The target is a ubiquitin-like domain-containing protein from Pancrustacea.

Target sequence: MSVYLMLRRMKITMFTDATESTKVSELKRIIQGLTKVEPDNQRLLTEDNRVMEDDCPLSDYGLTSATAKAQSPASLSLAFRMGKWRI

Starting nanobody, numbered sequentially along the chain: QVQLVESGGGSVQAGGSLRLSCAASGRTFSLKVMAWFRQAPGKERENVAVIFLSSGSTYYAESVKGRFTISRDNAKNTVYLQMNSLKPEDTAVYYCAASRSRLIIADSDSPYDYWGQGTQVTVSS

All structures and outcomes here come from computational prediction, not measurement, and real binding may differ.

The first mutant of the binder, p.Phe52Tyr/p.Arg102Asn, is predicted to bind more weakly than the starting design. In that design, Phe52 in CDR2 rests against the target's Thr16 and Asp17, while Arg102 in CDR3 forms a salt bridge with that aspartate and a backbone hydrogen bond to the threonine. The mutant adds a hydroxyl and removes a charge, but it has no reliable pose to show which matters.

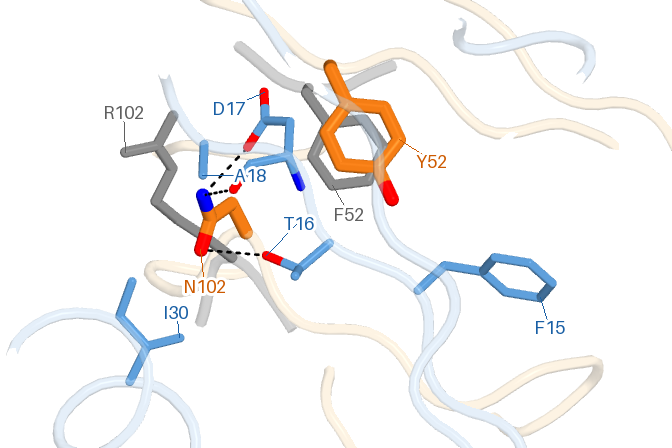
Changes p.Phe52Tyr/p.Arg102Asn near the target's Thr16 and Asp17, with old side chains gray, new ones orange and target residues blue. The close-ups each come from a single predicted structure, whose polar contacts are dashed; a bond that most other predictions lack is treated as absent in the text.

With p.Ser55Lys/p.Ile105Leu, predicted affinity decreases. The binder's Ser55 donates a hydrogen bond to the target's Asp17, and its Ile105 lies against Leu34 in the target's helix. Lysine could in principle pair with aspartate, and leucine is as hydrophobic as isoleucine, but both alter the shape. The resulting pose is too uncertain to interpret.

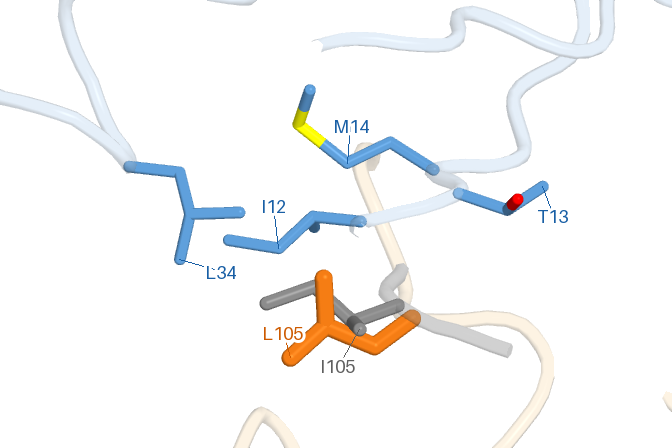
The p.Ile105Leu change beside the target's Ile12, Met14 and Leu34.

The mutant p.Ser55Ile/p.Ile104Arg/p.Ile105Leu/p.Pro111Leu ranks worse, so the starting design remains the running best. The binder's Ile104 lies on the target's Phe15, their backbones hydrogen bonded, and arginine brings a charge to this nonpolar contact. The mutant also gives up the Ser55 hydroxyl and the rigid Pro111, which grazes the target's Leu34. Without a trustworthy pose, no single change can be blamed.

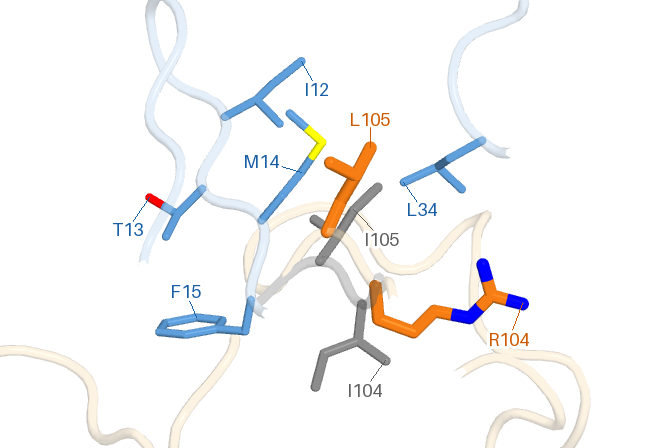
The p.Ile104Arg/p.Ile105Leu changes with the target's Ile12 to Phe15 and Leu34.

On its own, p.Ile104Phe is predicted to bind far more tightly and becomes the running best. The binder's new Phe104 keeps both the backbone bond and the packing with the target's Phe15, so the gain probably comes from a broad aromatic ring fitting better against another ring. Elsewhere, the binder's Phe52 reaches the target's Tyr4, and its Ser55 lets go of the target's Asp17.

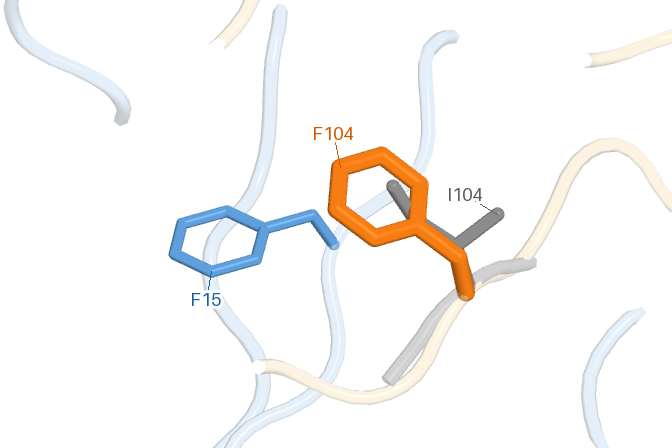
The p.Ile104Phe change beside the target's Phe15.

Predicted affinity increases with p.Thr58Glu/p.Tyr59Trp/p.Leu103Ile/p.Ser110Gly, and all these changes are carried forward. Like the leucine before it, the binder's Ile103 sits between the target's strand (Met14, Thr16) and helix (Ile31, Leu34), but it also reaches Ile30. The binder's Trp59 offers the target's Phe15 a larger ring than tyrosine did, while Glu58 and Gly110 make no lasting contact. The Ser55 hydrogen bond returns, and some neighboring packing shifts. A better fit at 103 or 59 is plausible, though neither is tested alone.

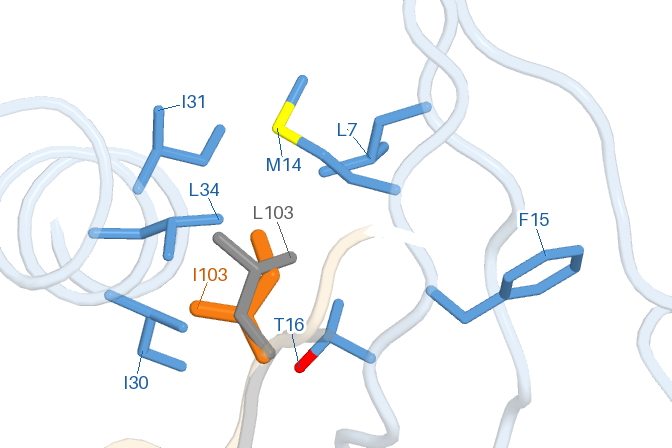
The p.Leu103Ile change among the target's Met14, Thr16, Ile30, Ile31 and Leu34.

Next, p.Trp59Tyr/p.Arg102Val ranks far worse than the running best. The binder's Arg102 has been bonding to both the side chain and the backbone of the target's Asp17, which valine's nonpolar side chain cannot do. Tyrosine also shrinks the ring facing the target's Phe15. Either could contribute, and the mutant cannot be placed with confidence.

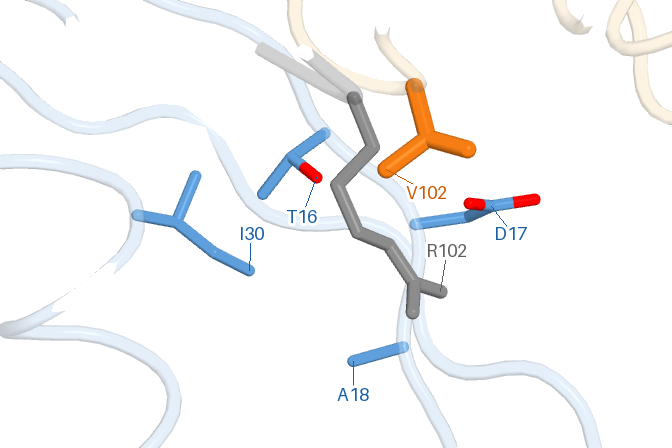
The p.Arg102Val change near the target's Thr16, Asp17 and Ile30.

For p.Ile103Leu/p.Phe104Gly, predicted affinity is much lower, and no dependable pose emerges. Glycine removes the ring that covers the target's Phe15 and makes the binder's backbone more flexible where it pairs with the target's strand. That seems the likelier cause, since earlier designs accommodate Leu103, but the changes are not separated.

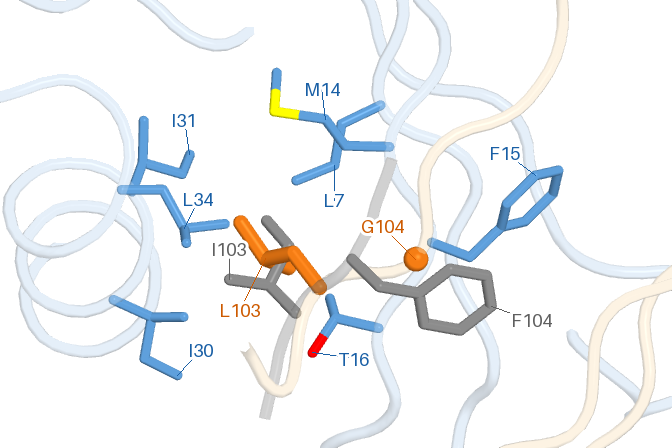
The p.Ile103Leu/p.Phe104Gly changes with the target's Met14, Phe15 and nearby helix residues.

The mutant p.Ile103Phe/p.Phe104Met is predicted to bind much worse. Both binder positions stay hydrophobic, yet the pose becomes uncertain. Phenylalanine may be too bulky for the groove between the target's Met14 and its helix, and methionine lacks a flat face for the target's Phe15. Hydrophobicity alone appears insufficient here.

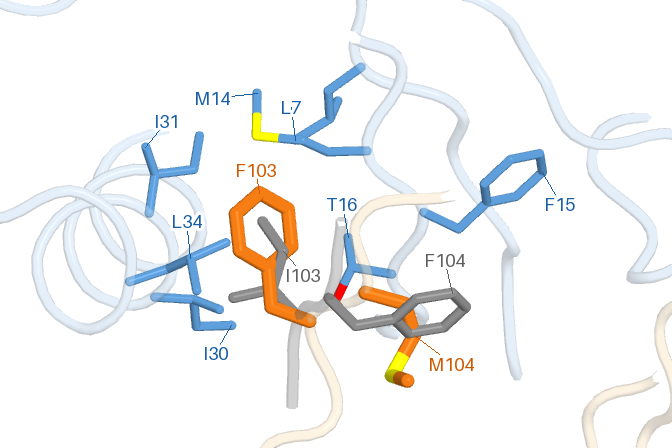
The p.Ile103Phe/p.Phe104Met changes facing the target's Met14, Phe15, Ile31 and Leu34.

With p.Ile105Met/p.Ala106Ile, the binder is predicted to bind better, giving a new running best. Its Ile106 keeps alanine's backbone bond to the target's Thr13 and its contact with Phe15, and the larger side chain now packs against Met6 and Thr13 too. The binder's Met105 holds on to the target's Leu34 but loses Ile12. The binder's Asp107 gains hydrogen bonds to the target's Thr13, while Ser55 loses its bond. Fuller coverage of the target's sheet may explain the gain.

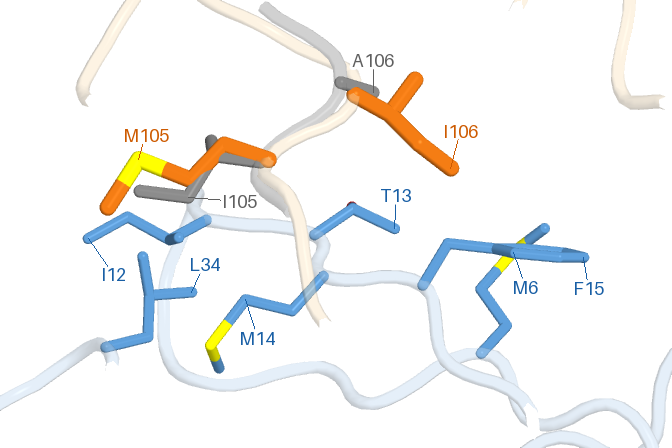
The p.Ile105Met/p.Ala106Ile changes beside the target's Met6, Thr13, Phe15 and Leu34.

The mutant p.Arg102Asn/p.Tyr112Phe ranks better and becomes the running best. The binder's Asn102 gives up the salt bridge and the packing on the target's Ile30, but hydrogen bonds to both the side chain and the backbone of the target's Asp17. Phe112, like the tyrosine it replaces, has no stable target contact. The binder's Ser55 and Ser57 now bond to that same aspartate, and its Ser101 to the backbone of the target's Gly33, although Asp107 loses its bonds. The salt bridge thus looks dispensable. Asn102 also appears in the first mutant, so its effect may depend on the accompanying residues.

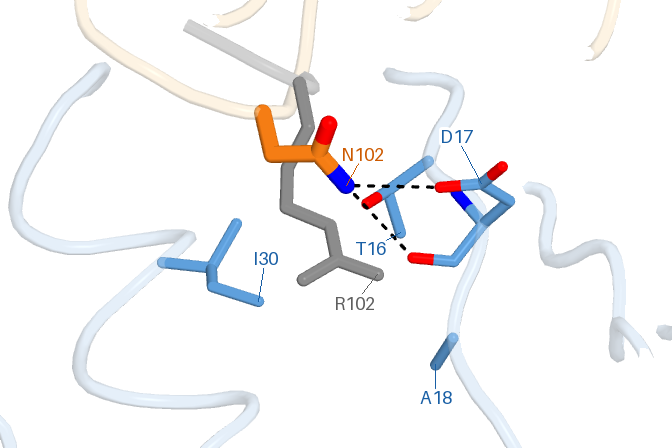
The p.Arg102Asn change beside the target's Thr16, Asp17 and Ile30.

Predicted affinity decreases sharply with p.Asn102Arg/p.Ile103His, which yields no credible pose. Arginine at binder position 102 is present in earlier running bests, so suspicion falls mainly on His103. It would put a polar ring among the target's Met14, Ile30, Ile31 and Leu34, whose side chains offer little to satisfy its nitrogens.

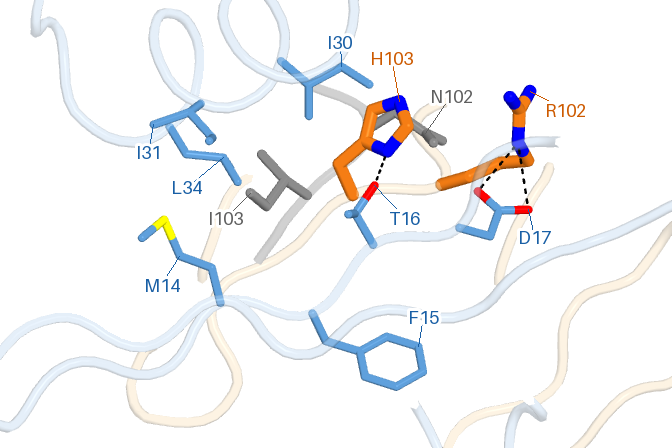
The p.Asn102Arg/p.Ile103His changes near the target's Met14, Asp17, Ile31 and Leu34.

The mutant p.Ile106Leu/p.Pro111Asp is predicted to bind more weakly. The binder's Leu106 retains the backbone bond and packing with the target's Thr13 but no longer touches Phe15. Its Asp111 still meets the target's Leu34, now setting a charge against a hydrophobic side chain. The binder's serines lose their bonds to the target's Asp17 and Gly33, and new contacts with the target's Tyr4 and Thr16 apparently do not compensate.

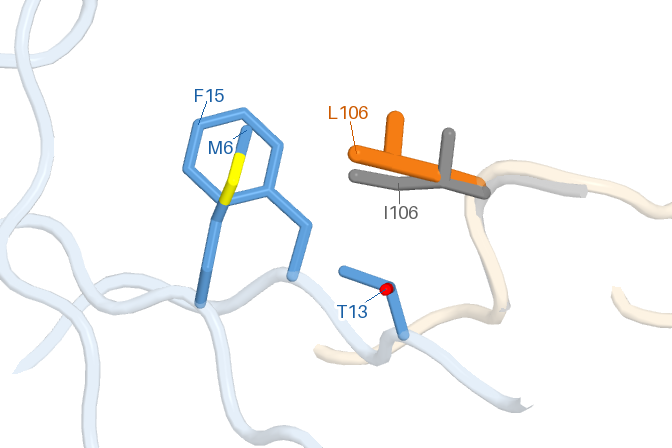
The p.Ile106Leu change with the target's Met6, Thr13 and Phe15.

The reversion p.Phe104Ile ranks far worse. The binder's Ile104 still packs against the target's Phe15 and keeps the backbone bond, and neighboring residues even gain contacts, so the contacts alone do not explain the drop. This position has now been changed by itself in both directions, and both comparisons strongly favor phenylalanine, presumably for its ring-to-ring fit.

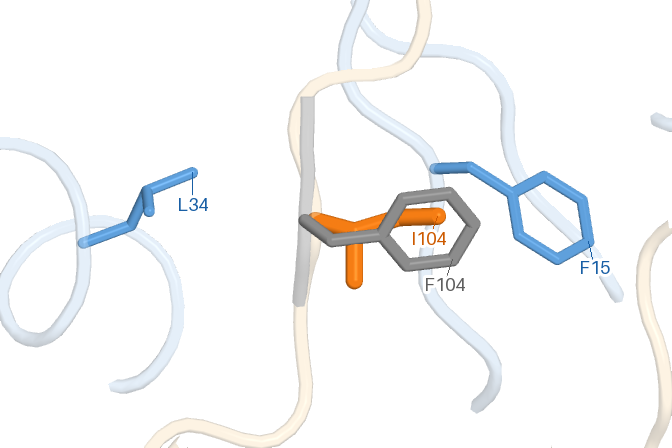
The p.Phe104Ile change beside the target's Phe15 and Leu34.

With p.Ser55Phe/p.Ser57Val, predicted affinity is far lower. Both binder serines hydrogen bond to the target's Asp17, and Ser57 also bonds to Tyr4. Their replacements have no hydroxyls: Phe55 only brushes the target's Ser2, and Val57 keeps just the packing on the target's Tyr4. The binder also loses contact with the target's Gly33 and Ile12, while gaining bonds to Gln71 and Thr13. Depriving the aspartate of polar partners is a likely cost.

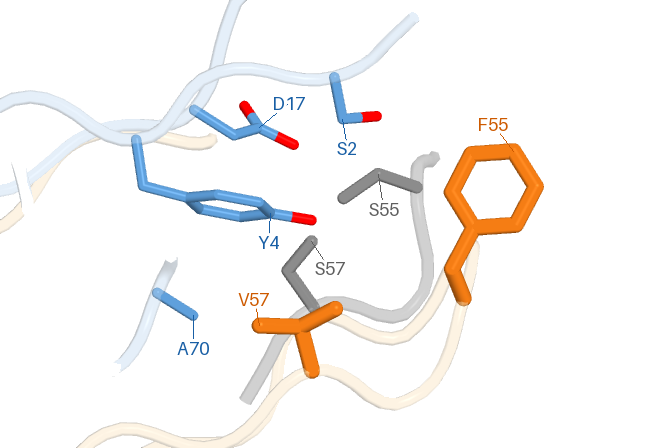
The p.Ser55Phe/p.Ser57Val changes near the target's Ser2, Tyr4 and Asp17.

The mutant p.Ile103Leu/p.Phe104Tyr is predicted to bind much more weakly. Leucine shifts the side-chain branch in the target's groove, and tyrosine adds a hydroxyl to the ring facing the target's Phe15. These seem mild changes, yet no convincing pose remains. The fit may be exacting, though the responsible change is unknown.

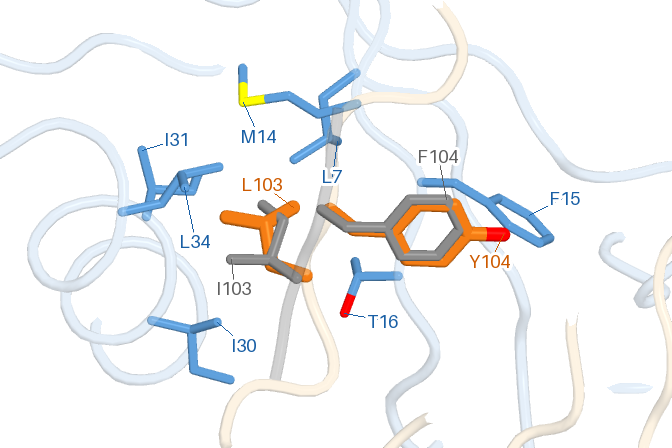
The p.Ile103Leu/p.Phe104Tyr changes with the target's Met14, Phe15, Ile30 and Leu34.

Predicted affinity is higher with p.Asn102His/p.Asp107Glu, and both changes are kept. The binder's His102 preserves asparagine's hydrogen bonds to the target's Thr16 and Asp17 and adds packing against Ile30. Whereas its Asp107 hardly reaches the target's Thr13, the longer Glu107 packs against that residue and bonds to its side chain and backbone. The binder's Ser101 loses some packing on the target's Gly33. Either change, or both, could account for the gain.

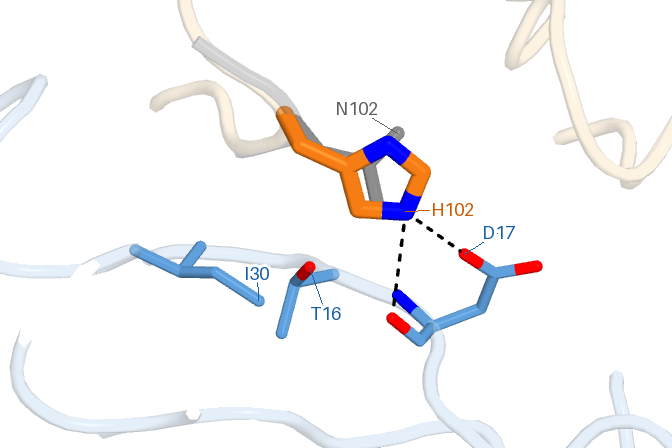
The p.Asn102His change beside the target's Thr16, Asp17 and Ile30.

This mutant is the best overall, ranking far better than the starting design, with a confidently predicted interface.

Final sequence: QVQLVESGGGSVQAGGSLRLSCAASGRTFSLKVMAWFRQAPGKERENVAVIFLSSGSEWYAESVKGRFTISRDNAKNTVYLQMNSLKPEDTAVYYCAASRSHIFMIESDGPFDYWGQGTQVTVSS

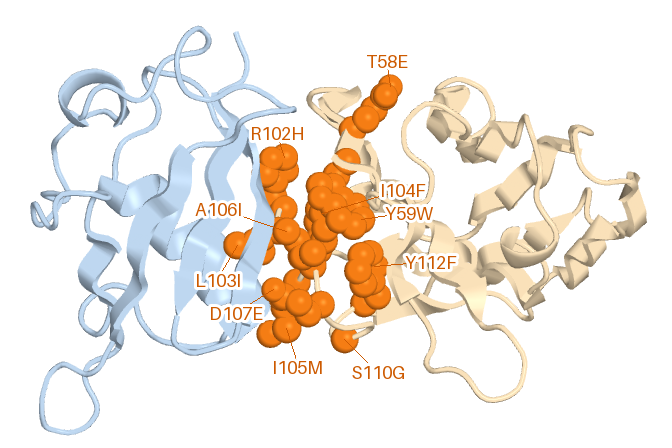
The final complex, with the target pale blue, the binder pale orange and side chains that differ from the start as orange spheres.

The predictions favor a binder whose CDR3 runs along the target's strand from Thr13 to Asp17, held by backbone hydrogen bonds from positions 102, 104 and 106. The clearest preference is for phenylalanine at binder position 104, against the target's Phe15, which the binder's Phe52, Trp59 and Ile106 also cover. With less certainty, the predictions favor isoleucine at 103 for the groove between the target's strand and helix, and Met105 and Pro111 against the target's Leu34.

Around this hydrophobic center, the favored side chains are polar. The binder's Ser55, Ser57 and His102 surround the target's Asp17 with hydrogen bonds, with no apparent need for a salt bridge, and its Glu107 reaches the target's Thr13.

The predictions argue most directly against replacing the binder's Phe104. Judging from combined changes, they also disfavor large or polar rings at 103, leucine at 105 or 106, a charge at 111, and nonpolar replacements for the side chains that bond to the target's Asp17.